# A nanobody at the helical face of a Barstar family protein

A glutamate stood out on the helical face of the target, a Barstar family protein from an Alphaproteobacteria bacterium. Its acidic side chain lay beside a largely nonpolar patch of leucine, tyrosine and tryptophan, so the site offered both charge and grease to a binding partner.

Target sequence: MAWDVVQINCDAIVDERSFHEEFAQAFGFPDQYDYTTVSWLKLLSQLDNAEKRLTAVYCEPNEVITIELLNVAAFAARCPEQMTLCIEGVAYINWARIEQDLKPVLALAFYGQQYYDLSDF

Starting nanobody sequence: QVQLQESGGGLVQAGGSLRLSCAASEHTFSRLVMGWFRQAPGKEREFVAAISRSGDSTYYADSVKGRFTISRDNAKRTQYLQMSSLKPEDTAVYYCAASPFAILIDYPEFYQYWGQGTQVTVSS

Modelled complex:
């Protein structure tokens, strides 16, 4: 089994660029990664692609990689747009895969005593 | 399957105002991010405005900021685009769009549901 959990140290994330840098490092995105949301979604949607192997972190077919967000409460307050991308982006990736008769590929995990309302985005 | 229907388009003189409406067929309207896009002849479809599920957050293209106001009424399953200080450059077909996801709201390919469009023509 290649991987089942990837930890993201959210204390290192202070803006959009550092968000992409932390994910690129944690998943081993390709050297030509362009630090965009479109590419972030495309790479994470293909974590089970054994033929292309686009990232250093990968999973087997029908397996899920869990993204564990460390220190999420402070991160959400500091970087609400990046926290929204984590939640909405993971949901979108799994939904798009299910629409194509594929299995979900990601889960999101974090620890805290508070939830936040995403009805505003 | 969400069905979207625009209304309120038409011909207006420069400096005038129009209000576009977009009615949705589904009670799940309150769970959708709503947007407006427009397409002038020979041009790509471009982002105009978007509004969060609750209506508390709004977003505008620079070309319309200060002149257009997006709003929604979840009880009526309708969103609105109030257009003021209209210019000939605002002439286009305006499309209502909806997405269950709050990502890349200025990219048309991330909206899953679309209306048929309503024509707005601004004469000089």
């Amino acid at each position: 089994m290649a991987w089942d959990v990837v930890q993201i140290n959210c204390d290192a994330i202070v803006d959009e660029r550092s968000f992409h840098e932390e994910f690129a490092q944690a998943f081993g995105f390709p050297d030509q990664y362009d630090y965009t949301t479109v590419s972030w979604l495309k790479l994470l949607s293909q974590l089970d692609n054994a033929e292309k192997r686009l990232t250093a972190v990968y999973c087997e077919p029908n397996e899920v990689i869990t993204i564990e967000l460390l220190n999420v409460a402070a991160f959400a307050a500091r970087c609400p747009e990046q926290m929204t991308l984590c939640i909405e982006g993971v949901a979108y990736i799994n939904w798009a895969r299910i629409e194509q008769d594929l299995k979900p590929v990601l889960a999101l995990a974090f620890y805290g005593q508070q939830y936040y309302d995403l009805s505003d985005f | 399957q969400v069905q979207l229907q625009e209304s309120g388009g038409g011909l207006v003189q420069a400096g005038g105002s129009l209000r576009l409406s977009c009615a949705a067929s589904e009670h799940t309207f309150s769970r959708l991010v709503m947007g407006w896009f427009r397409q002038a002849p020979g041009k790509e479809r471009e982002f105009v405005a978007a509004i969060s599920r609750s209506g508390d957050s709004t977003y505008y293209a620079d070309s319309v900021k200060g002149r257009f106001t997006i709003s929604r009424d979840n009880a009526k399953r309708t969103q609105y685009l109030q257009m003021s200080s209209l210019k000939p450059e605002d002439t286009a077909v305006y499309y209502c769009a909806a997405s269950p996801f709050a990502i890349l709201i200025d990219y048309p390919e991330f909206y899953q549901y679309w209306g048929q469009g309503t024509q707005v023509t601004v004469s000089s």

Residues are numbered sequentially along each chain, without an antibody numbering scheme. Every structure and outcome here reflects a computer model's judgment of the interface, and none was measured at the bench.

That glutamate, the target's Glu88, initially formed a salt bridge with the nanobody's Arg53, in the CDR2 loop, and a hydrogen bond with the backbone of its Ala102, in CDR3. Other CDR3 side chains covered the target's Thr37, Val38, Leu41, Ala91, Tyr92 and Trp95. Each variant was compared with its parent, the best design up to that point. All mutations were in the nanobody.

## Valine 33 to serine, serine 52 to isoleucine, glutamine 112 to isoleucine

Val33 in CDR1 grazed the target's Phe121, Ser52 in CDR2 grazed its Asp120 and Phe121, and Gln112 in CDR3 rested on its Trp95. With all three replaced, the variant was far less likely to bind, by the model, and the parent was kept. No reliable placement emerged, and the setback could not be assigned to any one mutation.

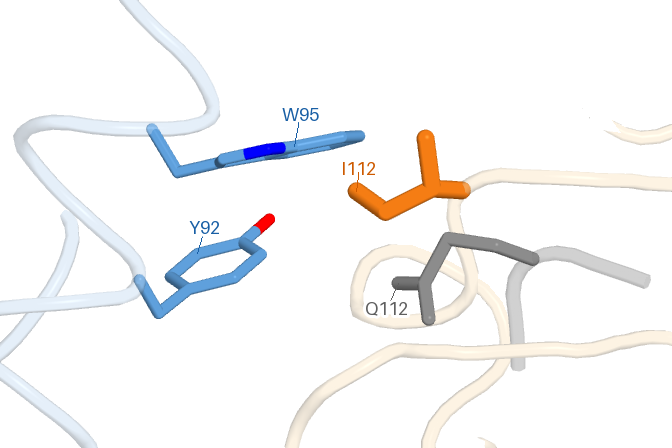
Glutamine 112 to isoleucine near Tyr92 and Trp95, with the old side chain gray, the new one orange and target residues blue. In every panel, a dashed line is a polar contact in that particular model; the description keeps to bonds found in a majority of the models.

## Phenylalanine 110 to leucine

The ring of Phe110, in CDR3, lay against the target's Leu41 and Tyr92. The leucine variant underperformed in silico and was set aside. Its position on the target was uncertain. Leucine is also hydrophobic, so the ring's broad, flat shape probably supplied something that greasiness alone could not.

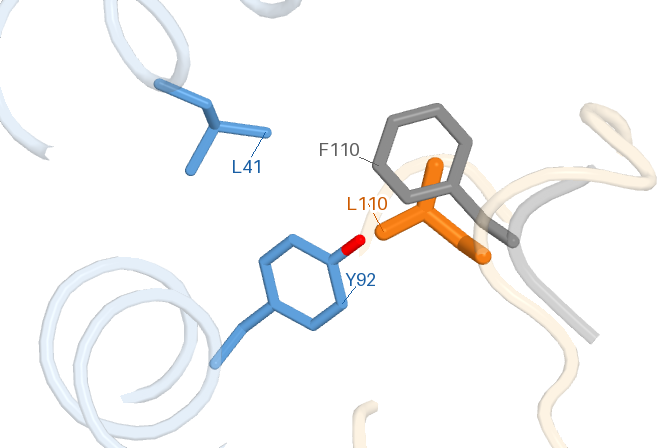
Phenylalanine 110 to leucine beside the target's Leu41 and Tyr92.

## Arginine 53 to asparagine, phenylalanine 101 to valine, alanine 102 to tryptophan

Arg53 paired with the target's Glu88, Phe101 covered its Ala91, Tyr92 and Trp95, and Ala102 touched its Glu88 and Phe121. The calculation strongly disfavored this variant, which was dropped. The model found no convincing complex. Losing a charge, removing a ring or adding bulk could each have been responsible.

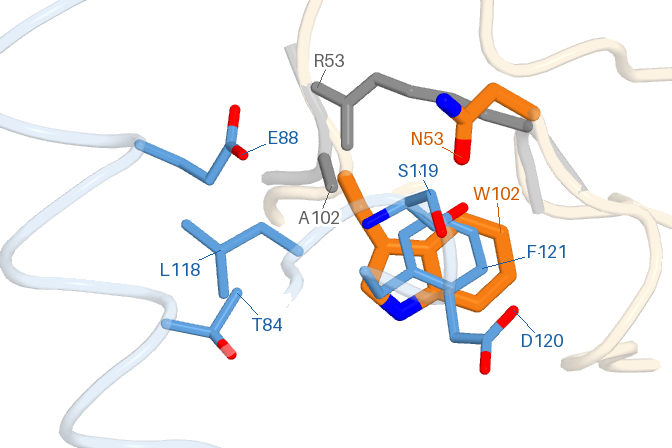
Arginine 53 to asparagine and alanine 102 to tryptophan, overlaid on the parent's pose near the target's Thr84, Glu88, Asp120 and Phe121.

## Serine 52 to proline, tyrosine 59 to phenylalanine

In CDR2, Ser52 only brushed the target's Asp120 and Phe121, while Tyr59 had no lasting contact. The double mutant was a poorer predicted binder, so the parent stayed. Its binding geometry was unresolved, and such sparse original contacts did not explain why. Proline may have strained the loop that carried Arg53.

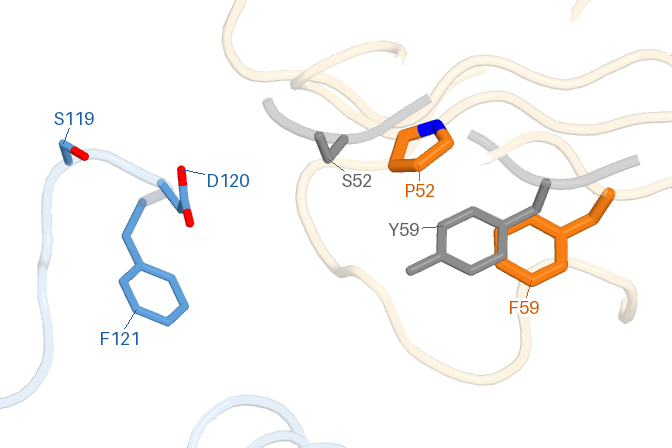
Serine 52 to proline and tyrosine 59 to phenylalanine, with the target's Ser119, Asp120 and Phe121.

## Arginine 53 to threonine, phenylalanine 110 to tyrosine

Arg53 supplied the salt bridge to the target's Glu88, and Phe110 met its Leu41 and Tyr92. Predicted affinity was lower, and neither mutation was kept. Tyr110 preserved both ring contacts, but Thr53 made no stable contact. The nanobody's Ser54 also lost a hydrogen bond to the target's Asp120, and its Ala102 stopped packing against Glu88. The missing salt bridge was the likelier cause.

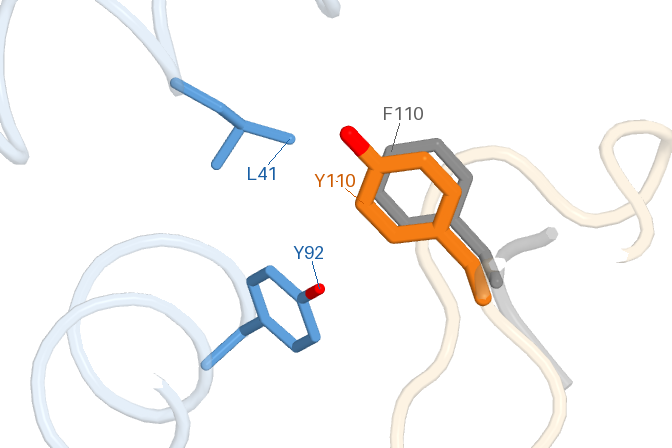
Phenylalanine 110 to tyrosine beside the target's Leu41 and Tyr92.

## Alanine 102 to phenylalanine, tyrosine 107 to aspartate

Within CDR3, the small Ala102 touched the target's Glu88 and Phe121, whereas Tyr107 made no persistent contact. This variant outperformed the parent in silico and replaced it. Phe102 retained alanine's contacts, including the backbone hydrogen bond, and also reached the target's Thr84. Asp107 stayed clear of the interface. The ring plausibly filled spare room, although the two mutations were not tested apart.

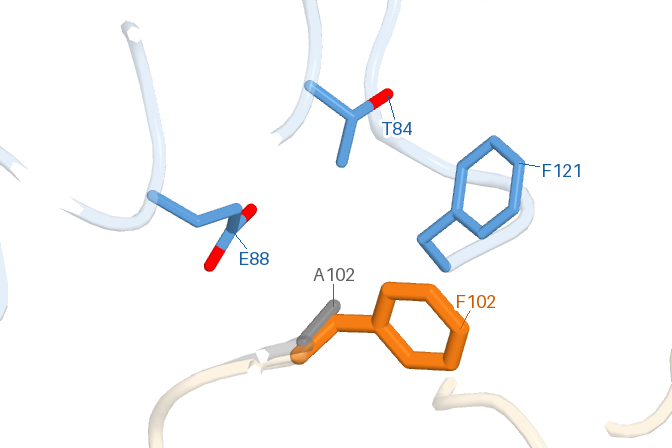
Alanine 102 to phenylalanine among the target's Thr84, Glu88 and Phe121.

## Phenylalanine 101 to tryptophan

Phe101 sat against the target's Ala91, Tyr92 and Trp95. Tryptophan made the nanobody much less likely to bind, by the model, and was rejected. No dependable pose remained. Since the side chain was still aromatic, its larger double ring probably did not fit the space.

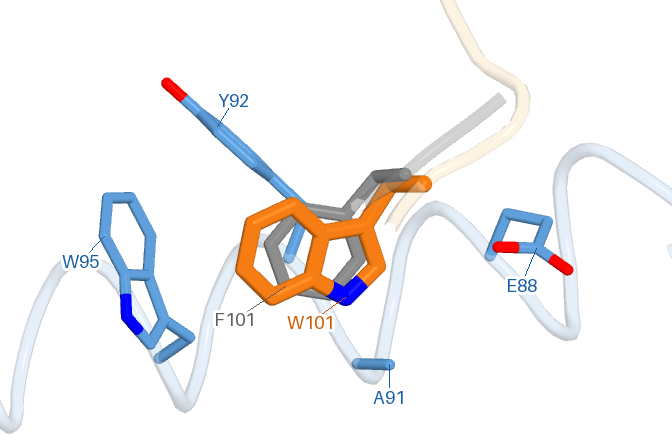
Phenylalanine 101 to tryptophan beside the target's Glu88, Ala91, Tyr92 and Trp95.

## Proline 100 to alanine, phenylalanine 102 to leucine, leucine 104 to phenylalanine

Along CDR3, Pro100 skimmed the target's Glu88, Phe102 met its Thr84, Glu88 and Phe121, and Leu104 touched its Thr37. The variant was a much poorer predicted binder and went no further. The model could not place it with confidence. All three replacements were nonpolar, which suggested a problem of shape or loop conformation.

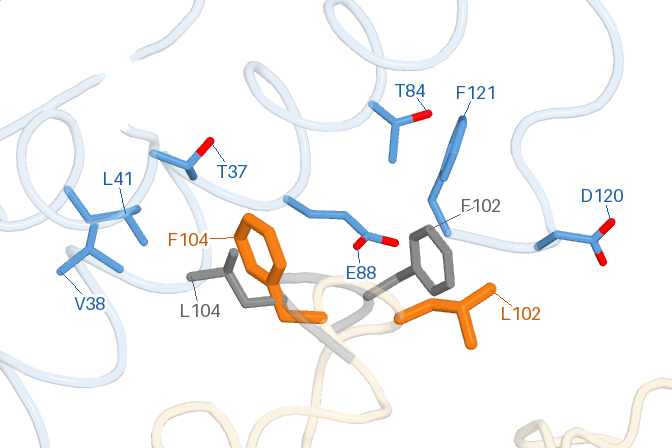
Phenylalanine 102 to leucine and leucine 104 to phenylalanine near the target's Thr37, Val38, Thr84, Glu88 and Phe121.

## Serine 52 to glycine, serine 57 to asparagine, phenylalanine 110 to tyrosine

Both CDR2 serines lightly touched the target's Asp120, and Ser52 also its Phe121. In this parent, Phe110 contacted the target's Val38, Leu41 and Tyr92. The calculation favored the variant, and all three mutations were carried forward. Gly52 and Asn57 had no regular contacts, while Tyr110 held Leu41 and Tyr92, so the contacts did not account for the gain. Tyrosine was evidently acceptable here, which pointed again to the loss of Arg53 in the earlier threonine variant.

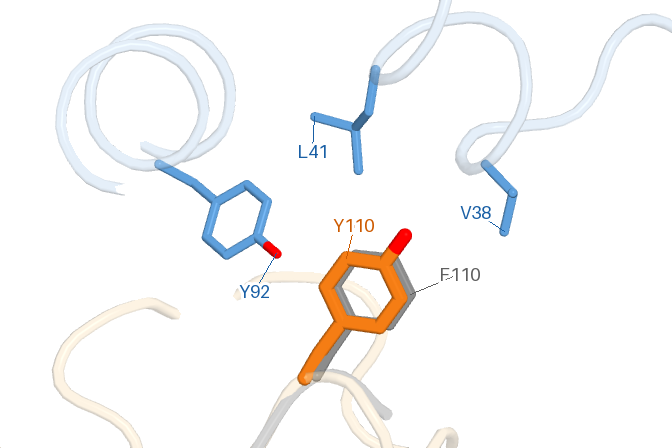
Phenylalanine 110 to tyrosine near the target's Val38, Leu41 and Tyr92.

## Leucine 104 to asparagine

Leu104 nestled against the target's Thr37 and Val38. With asparagine, predicted affinity was far lower, and leucine was retained. The complex was no longer well defined. The two residues are similar in size, so the likely fault was a polar amide placed against methyl groups that could not replace its hydrogen bonds to water.

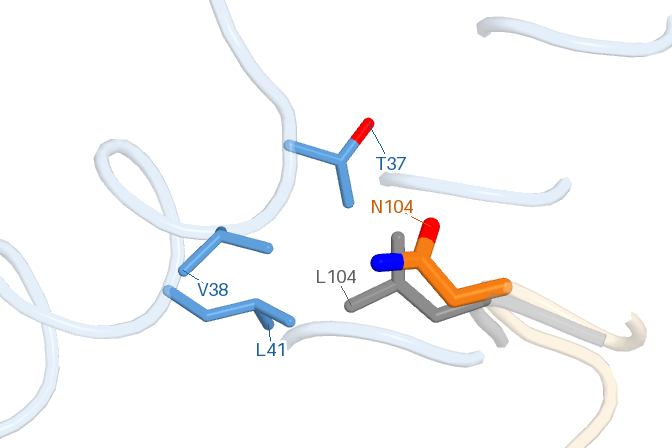
Leucine 104 to asparagine beside the target's Thr37, Val38 and Leu41.

## Phenylalanine 101 to isoleucine, phenylalanine 102 to tyrosine, tyrosine 110 to lysine

Phe101 contacted the target's Ala91, Tyr92 and Trp95, Phe102 its Thr84 and Glu88, and Tyr110 its Leu41 and Tyr92. The variant underperformed badly in silico and was discarded. No trustworthy arrangement was found. Removing both rings that touched Tyr92 may have been costly, though the new hydroxyl at 102 could also have contributed.

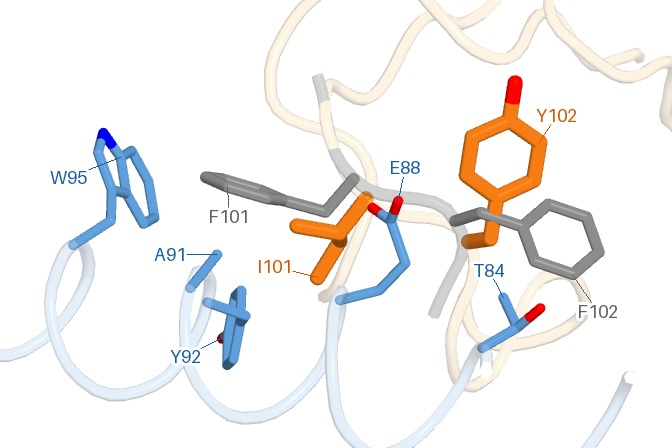
Phenylalanine 101 to isoleucine and phenylalanine 102 to tyrosine, superimposed on the parent's pose near the target's Thr84, Glu88, Tyr92 and Trp95.

## Phenylalanine 101 to tyrosine, isoleucine 103 to tryptophan, glutamine 112 to isoleucine

Ile103 was tucked among the target's Leu41, Leu85 and Tyr92, while Phe101 and Gln112 both leaned on its Trp95. The combination was heavily disfavored by the calculation, and the parent stood. The model settled on no clear pose. Enlarging two interface residues at once may have crowded the site.

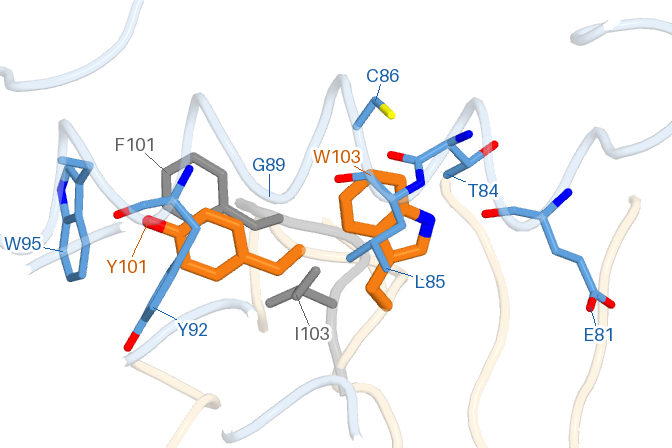
Phenylalanine 101 to tyrosine and isoleucine 103 to tryptophan, overlaid on the parent's pose near the target's Leu85, Gly89, Tyr92 and Trp95.

## Phenylalanine 101 to tyrosine

This time the ring against the target's Ala91, Tyr92 and Trp95 was changed alone. The variant was a far poorer predicted binder and was not kept. One added hydroxyl left the pose in doubt, and could by itself have explained the preceding result. As with tryptophan, the inference was a snug, nonpolar space with little room beyond a phenyl ring.

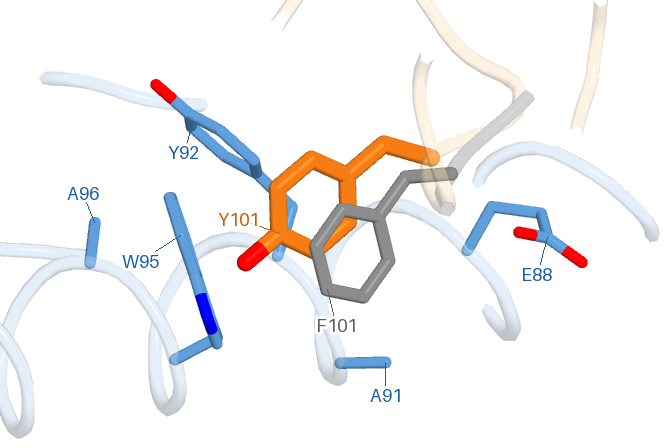
Phenylalanine 101 to tyrosine, set on the parent's pose beside the target's Ala91, Tyr92, Trp95 and Ala96.

## Phenylalanine 102 to tyrosine, isoleucine 103 to glutamate

Phe102 lay on the target's Thr84 and Glu88, and Ile103 on its Leu41, Leu85 and Tyr92. Predicted affinity fell steeply, so both original residues stayed. No credible complex was obtained. Burying a carboxylate among leucines, near the acidic Glu88, was a plausible cause, but Tyr102 could not be excluded.

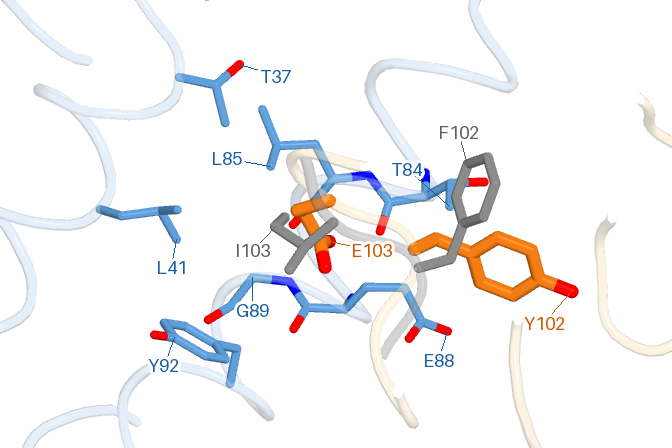
Phenylalanine 102 to tyrosine and isoleucine 103 to glutamate, superimposed on the parent's pose near the target's Leu41, Leu85, Glu88 and Tyr92.

## Tyrosine 110 to valine

Tyr110 spanned the target's Leu41 and Tyr92. The valine variant was less likely to bind, by the model, and was passed over. Val110 touched only Tyr92, and the nanobody's Phe102 lost contact with the target's Thr84. Together with the earlier leucine result, this suggested that an aromatic ring bridged the patch better than an aliphatic chain.

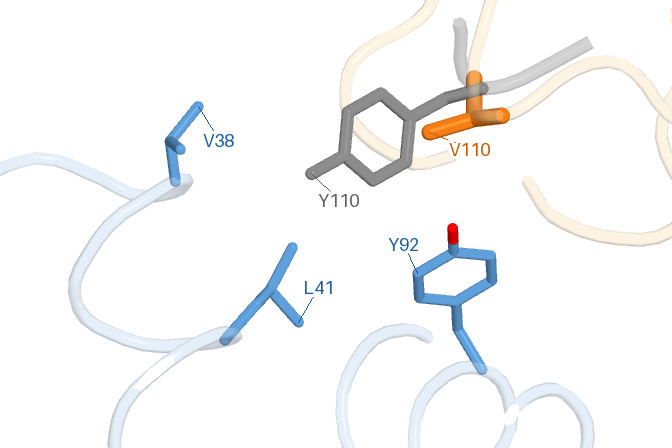
Tyrosine 110 to valine near the target's Val38, Leu41 and Tyr92.

## Arginine 53 to asparagine, leucine 104 to tyrosine

Arg53 balanced the charge of the target's Glu88, and Leu104 covered its Thr37 and Val38. This variant underperformed by a wide margin in silico and was abandoned. Its placement was unreliable. Asparagine could not form the salt bridge and tyrosine may have been too bulky, but their effects could not be separated.

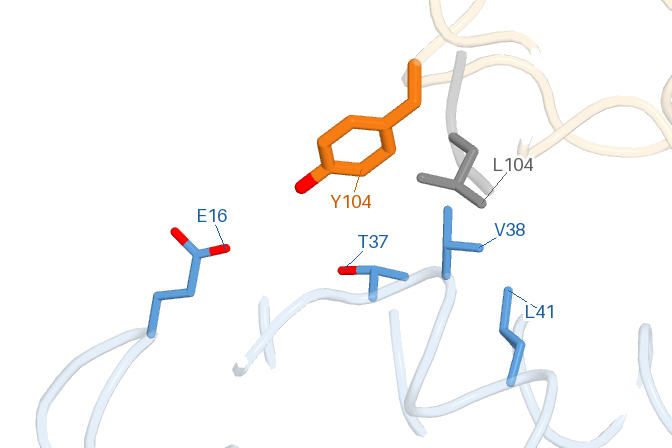
Leucine 104 to tyrosine near the target's Glu16, Thr37, Val38 and Leu41.

## Proline 100 to lysine

Pro100 made only glancing contact with the target's Glu88. The lysine variant was a better predicted binder and became the parent. Lys100 lay against the target's Trp95 and formed no salt bridge with Glu88. Its long chain probably covered part of the indole ring, perhaps aided by a cation–π attraction, and removing proline may also have relaxed the loop.

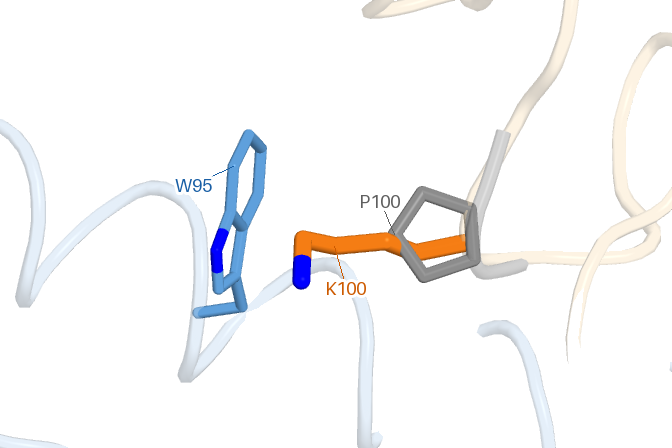
Proline 100 to lysine beside the target's Trp95.

## Phenylalanine 102 to histidine, tyrosine 110 to valine

Phe102 packed against the target's Glu88 and hydrogen-bonded to it through the backbone, while Tyr110 covered the target's Leu41 and Tyr92. The calculation disfavored the pair, leaving the parent in place. His102 kept both Glu88 interactions, but Val110 again missed Leu41, and Lys100 left the target's Trp95. New contacts from Ile103 to the target's Thr37 and Leu85, and from Leu104 to its Leu41, apparently did not compensate. Valine had already been unfavorable alone, so histidine's effect remained unclear.

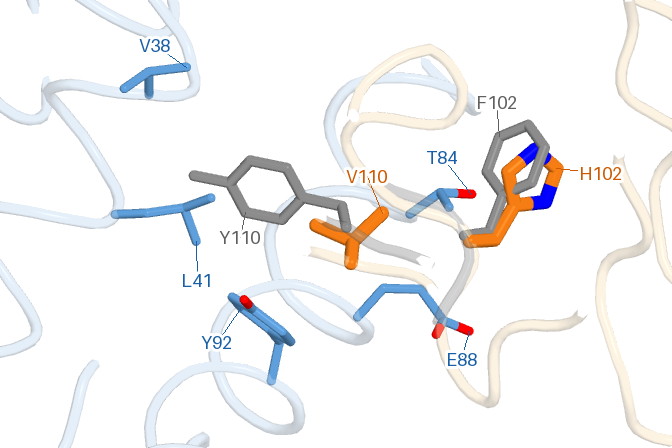
Phenylalanine 102 to histidine and tyrosine 110 to valine, with the target's Leu41, Thr84, Glu88 and Tyr92.

## The resulting design

The best design was the Lys100 variant, which also carried Gly52, Asn57, Phe102, Asp107 and Tyr110. Its predicted affinity was far higher than that of the starting nanobody, and its interface was modelled with confidence.

Final nanobody sequence: QVQLQESGGGLVQAGGSLRLSCAASEHTFSRLVMGWFRQAPGKEREFVAAIGRSGDNTYYADSVKGRFTISRDNAKRTQYLQMSSLKPEDTAVYYCAASKFFILIDDPEYYQYWGQGTQVTVSS

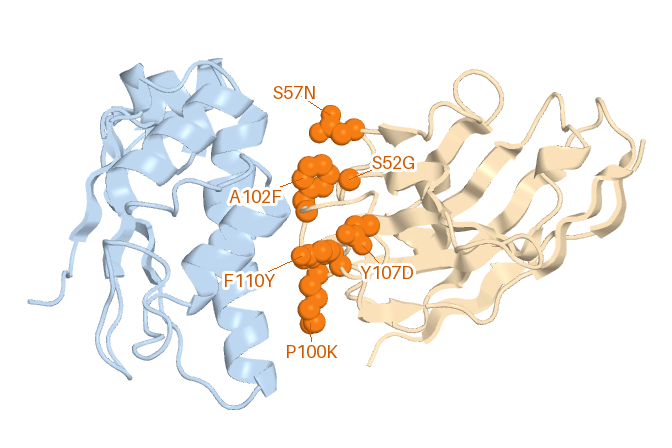
The whole final complex, with the target pale blue, the nanobody pale orange and side chains that differ from the start as orange spheres.

## What the target wanted from a binder

The predictions favored a charged partner for the target's Glu88 beside a closely fitted, nonpolar CDR3. Arg53 supplied the salt bridge, and every variant lacking it fared worse, though all carried other mutations. Position 102 added a backbone hydrogen bond to Glu88, with phenylalanine present in the best designs.

On the nonpolar patch, the calculations preferred phenylalanine at 101 against the target's Ala91, Tyr92 and Trp95, leucine at 104 against its Thr37 and Val38, and an aromatic ring at 110 across its Leu41 and Tyr92. Lysine at 100 was favored beside Trp95, which Gln112 also touched. Ile103 met the target's Leu41, Glu88 and Tyr92, and appeared to need a compact hydrophobic side chain, although it was never changed alone.

The clearest things to avoid, by the model, were a larger or hydroxylated ring at 101, a polar amide at 104 and an aliphatic side chain at 110. Combined mutations also argued, less firmly, against bulk or negative charge at 103, rings at 104 and removal of the positive charge at 53.